The target was an ABC1 atypical kinase-like domain-containing protein from Bilateria, possibly a single domain of it.

Target sequence: MLLLDFGASREYSKPFMDQYVRILKAACDGDRDTVLKVSKDLGFLTGYESKVMEEAHVDAVMILGEVFRKEGKYDFGHQDMTRRIQNLAQIMLTHRLCPPPEEVYSLHRKLSGVFLLCTKLNIALDCRSKFIRLYNQYVFG

The starting design was a 64-residue helical minibinder: GKSKKELVEEIIRLLKELMIVDGQGSEASLAEAERIAREFGENTSARDLRYLVSLFATMLRAAQ

Structure prediction before any mutation:
């Protein structure tokens, strides 16, 4: 699905993309349990991490999910997303058991990095309606 | 690939289209966004600019 892979569909397998779309939708819905479960399935987490690491990881994903959860325009310029994610990244750095697989890390970093760039651009965009439309068009399997 | 200057122009075009579809298409708003985007682009790597082009293009296709 080219629309949800940000033009990089050839870089990622279909099973990986299916699960990543599930994480994004769960974050959009505020569903922390599904974010954690799919993160383990994808290899973001080994399943043996401390509770501190699990909570920090899910919190970071949920902060990114705020972009897709907000009805109407999400104002990147009036959020402290960078600071909040950096604080969690310090926790995860000291508690991480092993690096995630490269494709997991690559796509997640692209999305996170682009949201932080939007913060620097000081813009407001309706991200939720566009994400929901893309999700409804996405074909799993 | 595309030069940094070309990437900045593409980002400006895509951003303006996104702003218009989101109801922020006044002449003043588009001019301010362009000014900010040029300053941003001068201080951002071509790799990061390519990621932004990809995201904005995807969002615009979803809006249409």
């Amino acid at each position: 699905m080219l629309l949800l892979d940000f033009g990089a569909s050839r870089e990622y397998s279909k099973p990986f993309m299916d699960q990543y779309v599930r994480i994004l939708k769960a974050a959009c819905d505020g569903d922390r349990d599904t974010v954690l479960k799919v993160s383990k399935d994808l290899g973001f987490l080994t399943g043996y991490e401390s509770k501190v690491m699990e909570e920090a990881h899910v919190d970071a994903v949920m902060i990114l999910g705020e972009v897709f959860r907000k009805e109407g325009k999400y104002d990147f310029g009036h959020q402290d997303m960078t600071r909040r994610i950096q604080n969690l990244a310090q926790i995860m750095l000291t508690h991480r058991l092993c690096p995630p697989p490269e494709e997991v890390y690559s796509l997640h970093r692209k999305l996170s990095g682009v949201f932080l760039l939007c913060t620097k651009l000081n813009i407001a965009l309706d991200c939720r309606s566009k994400f929901i439309r893309l999700y409804n068009q996405y074909v799993f399997g | 690939g595309k030069s940094k200057k070309e990437l900045v122009e593409e980002i400006i075009r895509l951003l303006k289209e996104l702003m218009i579809v989101d109801g922020q298409g006044s002449e003043a708003s588009l001019a301010e966004a362009e000014r900010i985007a040029r300053e941003f682009g001068e201080n951002t790597s071509a790799r990061d600019l390519r990621y932004l082009v990809s995201l904005f293009a995807t969002m615009l296709r979803a809006a249409q």

The site combined a largely hydrophobic helical stretch of the target (V114, L117, C118, L121) with the loop that followed it, N122 to D126. Basic residues lay along the site, among them R109, K110, K130 and R133. All structures here were modeled, so every effect on binding is a prediction, not a measurement. Each design was compared with the working design, the best sequence up to that point.

## Design 1: A62Y

Binder A62, in helix 3, rested against target K130 and L134, and its backbone hydrogen-bonded to R133. With A62Y, the predicted interaction suffered greatly. The variant could not be placed reliably on the target, perhaps because a tyrosine ring needed more room than this spot offered. Alanine stayed.

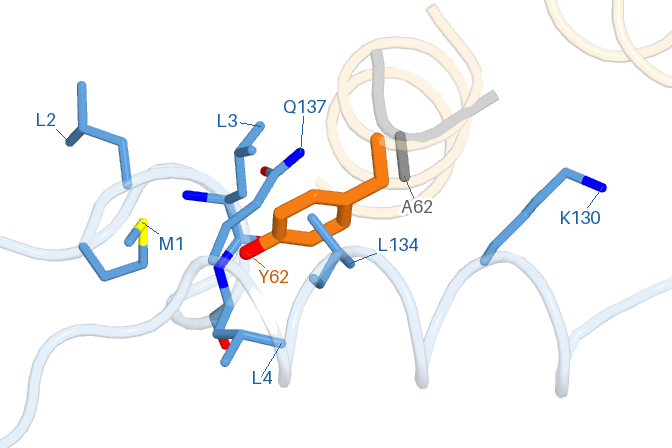
A62Y near target K130 and L134, with the old side chain in gray, the new one in orange and target residues in blue. Dashes in these pictures mark polar contacts in a single prediction; the text follows the consensus of the predictions, so the two can differ.

## Design 2: Q24I

Q24, in a binder loop, hydrogen-bonded to the backbone of target A124. Once Q24I was in the sequence, predicted affinity was much lower, and no dependable complex emerged. An isoleucine side chain cannot form hydrogen bonds, which may explain the loss. The mutation was dropped.

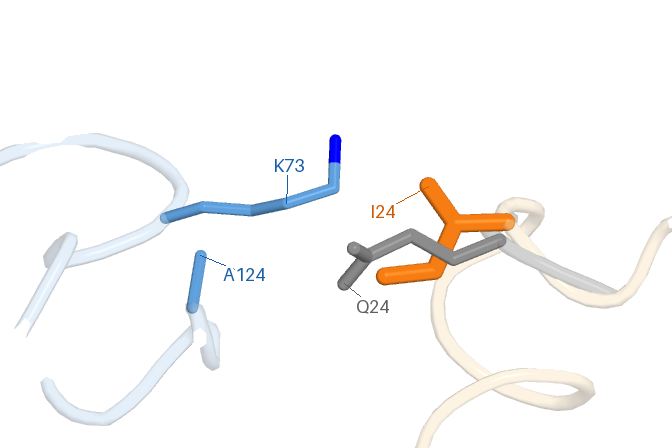
Q24I beside target K73 and A124.

## Design 3: L15F

L15, in binder helix 1, only grazed target I123. Given L15F, the variant was expected to fall far short of the working design in binding, so leucine remained. The binder's position became uncertain, possibly because the rigid aromatic ring was too bulky here.

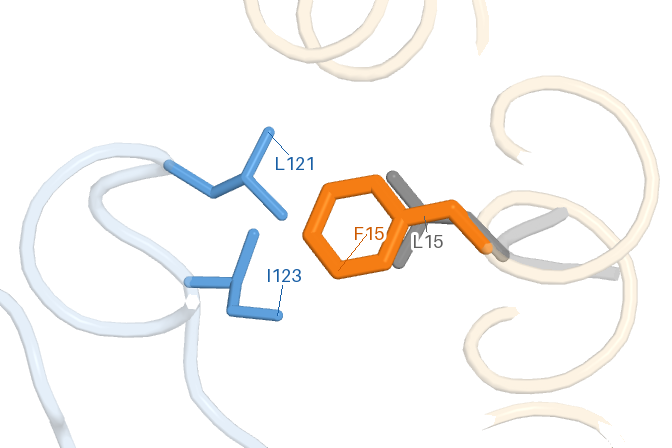
L15F with target L121 and I123.

## Design 4: D22F

Binder D22, in helix 1, hydrogen-bonded to the backbone of target D126 and formed a salt bridge with K130. D22F amounted to a severe downgrade to computed binding and was set aside. Modeling gave no trustworthy arrangement, probably because phenylalanine could supply neither polar interaction.

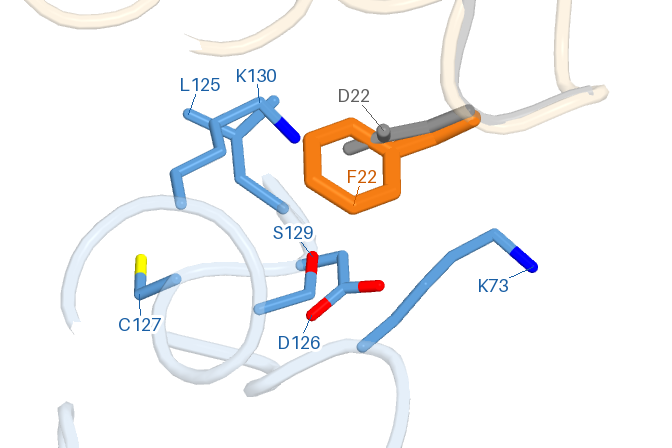
D22F near target L125, D126 and K130.

## Design 5: D22E

This mutation lengthened the binder acid that held target D126 and K130 by one methylene group. Against the target, the D22E variant was predicted to perform about on par with the working design, which kept its aspartate.

E22 preserved both interactions, touched target L125, and added a salt bridge and a backbone hydrogen bond with K73. Binder L18 also reached L125, while binder M59 lost K130. The additional contacts brought no clear net gain.

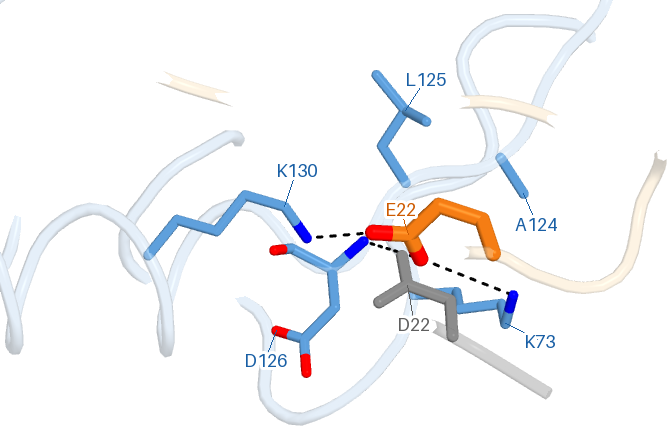
D22E among target K73, L125, D126 and K130.

## Design 6: D22K

D22K reversed the charge of the binder residue paired with target K130 and the D126 backbone. The modeled interaction suffered badly, and no reliable binding mode was found. A lysine would likely repel K130 and could not accept the backbone hydrogen bond. The starting sequence remained the working design.

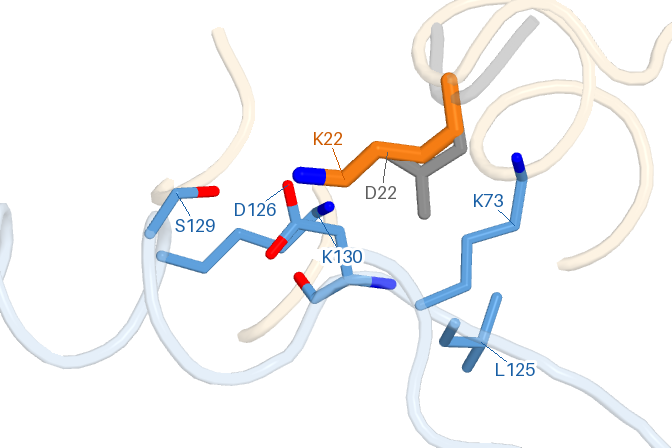
D22K near target K73, D126 and K130.

## Design 7: Y51D

Y51, in binder helix 3, lay against target K110. Once Y51D was in the sequence, predicted affinity was higher, and this variant became the working design.

D51 formed a salt bridge with K110, suggesting that this lysine was better served by an opposite charge than by an aromatic ring. Elsewhere, binder L18 gained contact with target L125 and binder M59 with target C127, which may also have helped.

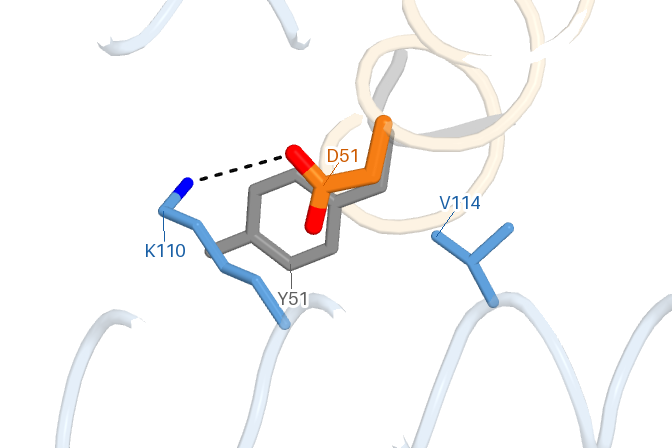
Y51D beside target K110 and V114.

## Design 8: A63G

A63, at the end of binder helix 3, made only light contact with target K130 and R133. Given A63G, binding was expected to fall well below that of the working design, and the modeled complex was unreliable. Such light contacts hardly explained the loss, though glycine's flexibility may have frayed the helix end. Alanine was retained.

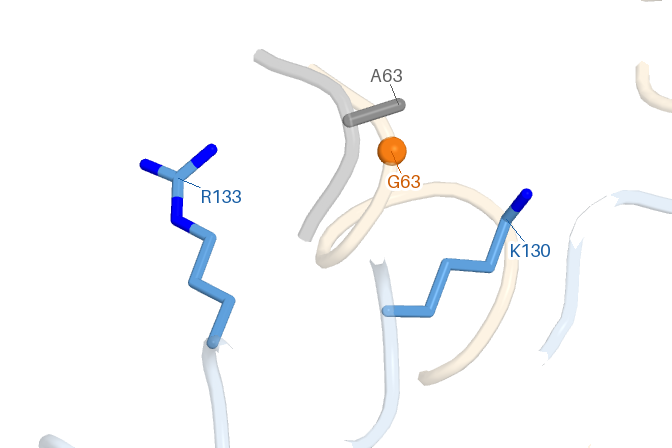
A63G with target K130 and R133.

## Design 9: I36K

I36, in binder helix 2, leaned on target L121. I36K counted as an upgrade to predicted binding and joined Y51D in the working design.

K36 merely brushed target L121 and N122, so the contacts did not account for the gain. One possibility is that a partly exposed position suited lysine, whose hydrocarbon stem can lie along a surface while its charged tip stays in water.

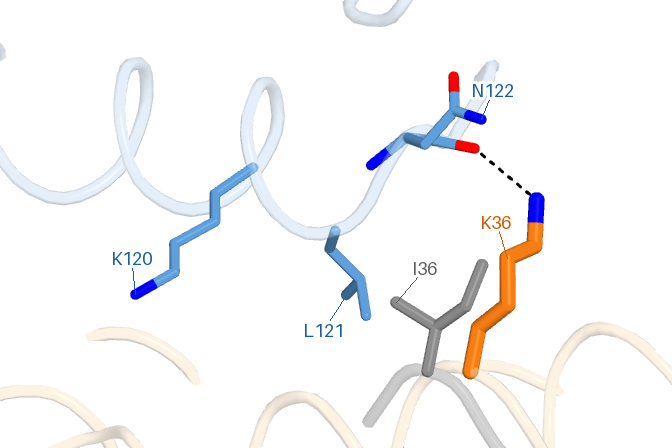
I36K near target K120, L121 and N122.

## Design 10: L18S

Binder L18, in helix 1, now sat against target L125 and K130. In the predictions, the L18S variant performed far worse against the target than the working design and was discarded. It had no well-defined placement. Small, polar serine probably could not replace leucine's nonpolar packing.

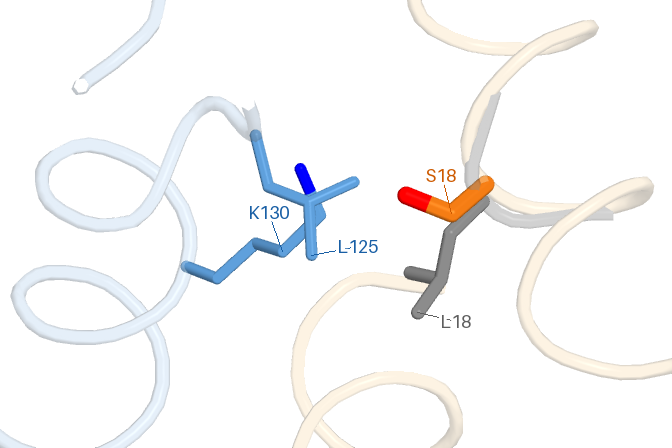
L18S beside target L125 and K130.

## Design 11: M59A

M59, in binder helix 3, nestled against target L125, C127 and K130. The computed interaction suffered heavily with M59A, so methionine stayed.

A59 kept only a faint contact with K130, and the shorter side chain likely left a gap in the interface. Binder D22 was no longer close to the like charge of target D126, but any relief was evidently too small to compensate.

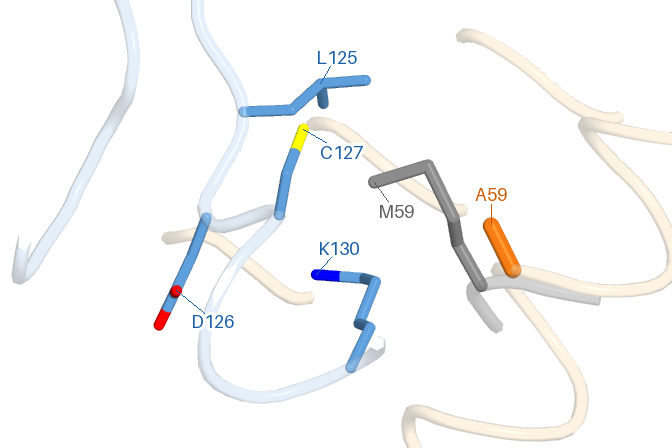
M59A with target L125, C127 and K130.

## Design 12: L15A

In the working design, binder L15 was in full contact with target I123. Once L15A was in the sequence, expected affinity was far lower, and the mutation was not kept.

A15 scarcely reached target L121, and the binder shifted. Its L18 lost target L125 and K130, its D22 exchanged the backbone hydrogen bond at D126 for one at A124 and touched I123, and its Q24 bonded to the N122 backbone. Bulk at position 15 apparently helped hold helix 1 in register.

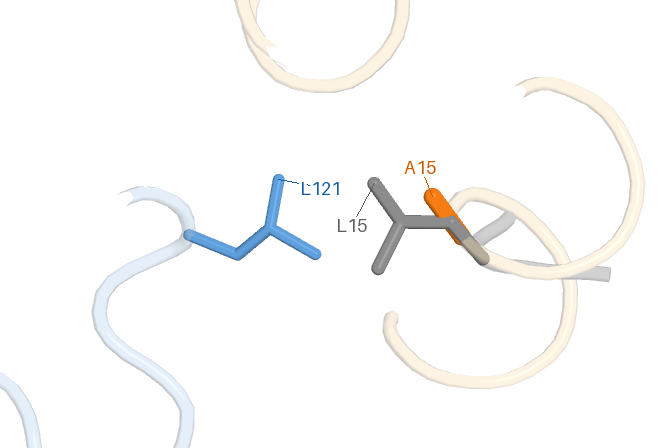
L15A near target L121.

## Design 13: L15I

L15I replaced the same binder leucine, next to target I123, with an isomer that branches closer to the backbone. Given this mutation, the variant was expected to surpass the working design in binding, and L15I was carried forward with I36K and Y51D.

I15 met target L117 and L121. Binder M19, Q24 and K36 gained contacts with target I123, A124 and L121, respectively, and the close approach of like charges between binder D22 and target D126 disappeared. Binder L18 lost L125, and binder F40 lost L121. Since both phenylalanine and alanine had fared poorly, the position seemed to need a medium-sized aliphatic residue, with isoleucine's shape fitting better than leucine's.

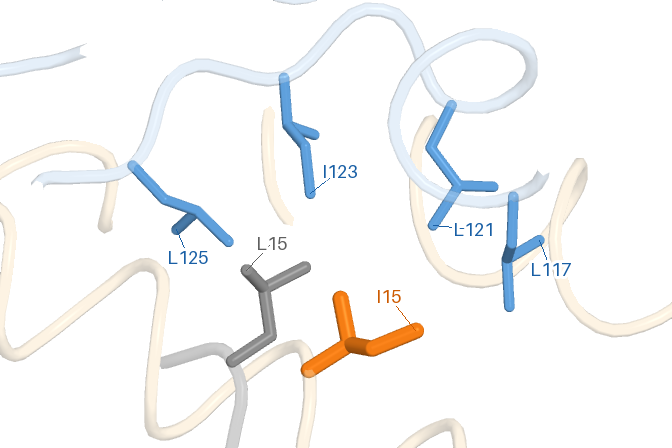
L15I among target L117, L121, I123 and L125.

## Design 14: D22A

Binder D22 now touched target L125 and D126 while keeping its hydrogen bond to the D126 backbone and its K130 salt bridge. D22A represented a major downgrade to predicted binding and was rejected. No credible complex resulted. With added bulk ruled out, the missing carboxylate was the likely cause.

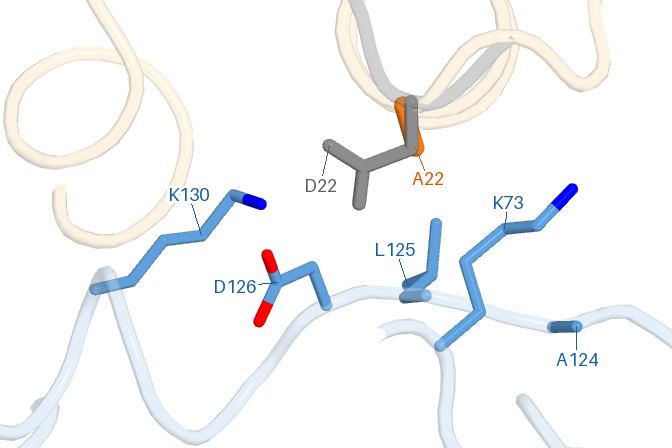
D22A near target L125, D126 and K130.

## Design 15: D22E

Glutamate again replaced the binder aspartate facing target L125, D126 and K130, now alongside L15I, I36K and Y51D. Against the target, this variant was predicted to perform worse than the working design, so D22 stayed.

E22 kept the hydrogen bond and salt bridge and added a backbone hydrogen bond to target K73, though without the K73 salt bridge seen earlier. Binder L18 lost K130. The longer acid may have fitted the adjusted interface less well, a reminder that a mutation's effect can depend on its background.

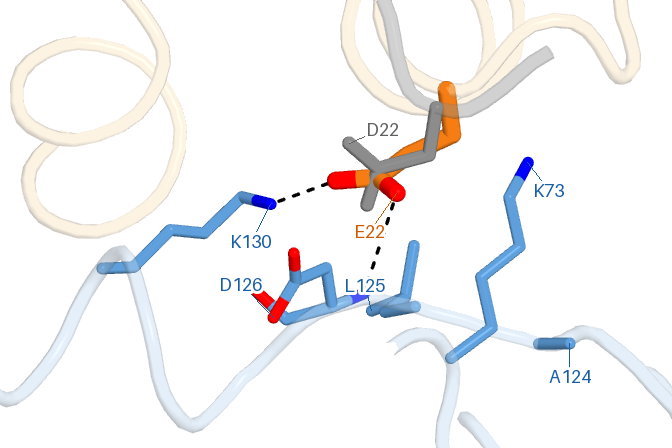
D22E with target K73, L125, D126 and K130.

## Design 16: F56Y

F56, in binder helix 3, covered target V114, L117 and C118. With F56Y, the predicted interaction suffered sharply, and the binder could not be positioned with any certainty. The added hydroxyl probably lacked either room or a hydrogen-bond partner in this nonpolar patch. Phenylalanine was kept.

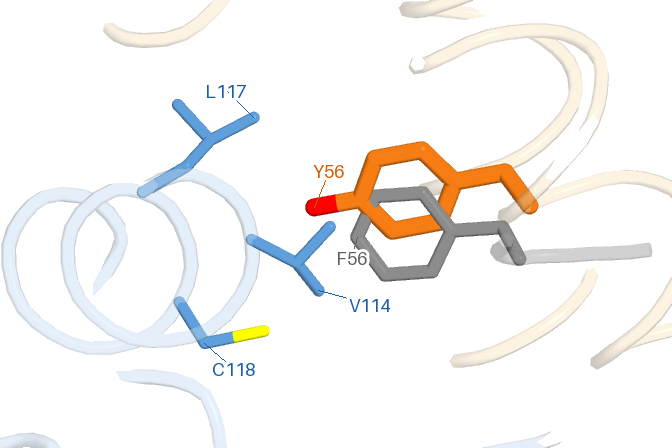
F56Y beside target V114, L117 and C118.

## Design 17: L18Q

At this stage, binder L18 rested on target K130. Once L18Q was in the sequence, computed affinity was much lower, and leucine remained. The bound arrangement was again doubtful. Glutamine is nearer leucine's size than serine is, so the two results together suggested a need for hydrophobic character.

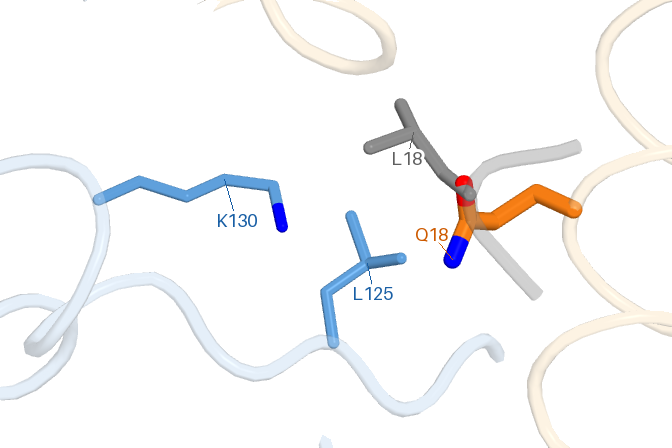
L18Q near target L125 and K130.

## Design 18: Q64W

Q64, the binder's C-terminal residue, lay just beyond helix 3 and skimmed target R133. Given Q64W, the variant was expected to fall short of the working design in binding, and it was not adopted. W64 made a backbone hydrogen bond to R133, which required no indole ring and did not explain the decline.

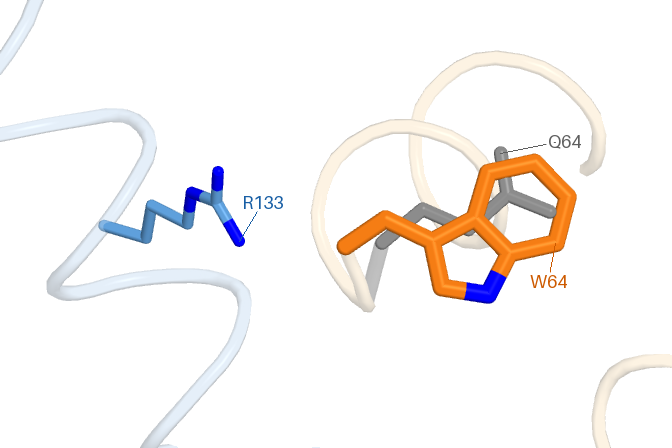
Q64W beside target R133.

## What the predictions favored

The best overall was design 13, which carried L15I, I36K and Y51D. Its interface was modeled with confidence, and it was predicted to bind far better than the starting design.

Final sequence: GKSKKELVEEIIRLIKELMIVDGQGSEASLAEAERKAREFGENTSARDLRDLVSLFATMLRAAQ

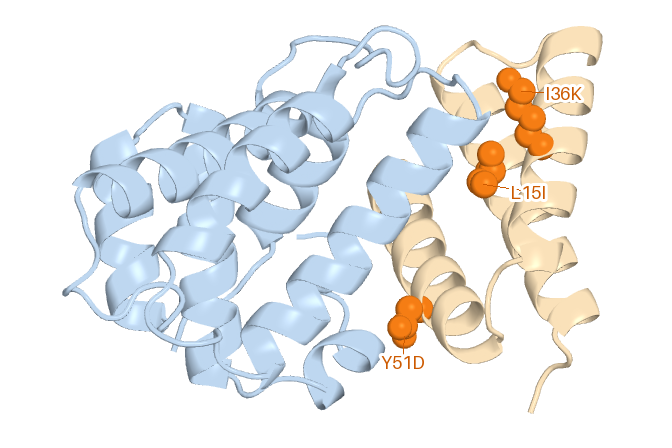
The whole final complex, with the target in pale blue, the binder in pale orange and the side chains from L15I, I36K and Y51D as orange spheres.

The predictions favored a closely fitted nonpolar center. Binder I15, F40, L52, L55 and F56 covered the target helix around V114, L117 and L121, while binder L18 and M19 met target K130 and I123. Among the residues compared, isoleucine was preferred at binder position 15, leucine at 18, phenylalanine at 56 and methionine at 59. Lysine outdid isoleucine at 36, for reasons that remained unclear.

Around that center, the models favored acids facing the target's basic residues: binder D22 with K130 and D51 with K110, the latter despite nearby target E11. Binder D22 and Q24 also hydrogen-bonded to the target loop's backbone. Salt bridges from binder D48 to target R109 and from binder R61 to target D5 were present but never probed by mutation.

The changes to avoid, by these predictions, were removing or reversing the charge at binder position 22, making 24 nonpolar, adding polarity at 18 or 56, and trimming 15 or 59 to alanine. Aromatic rings at 15, 62 and 64 were also disfavored, as was glycine at 63, leaving alanine the preferred residue at both 62 and 63.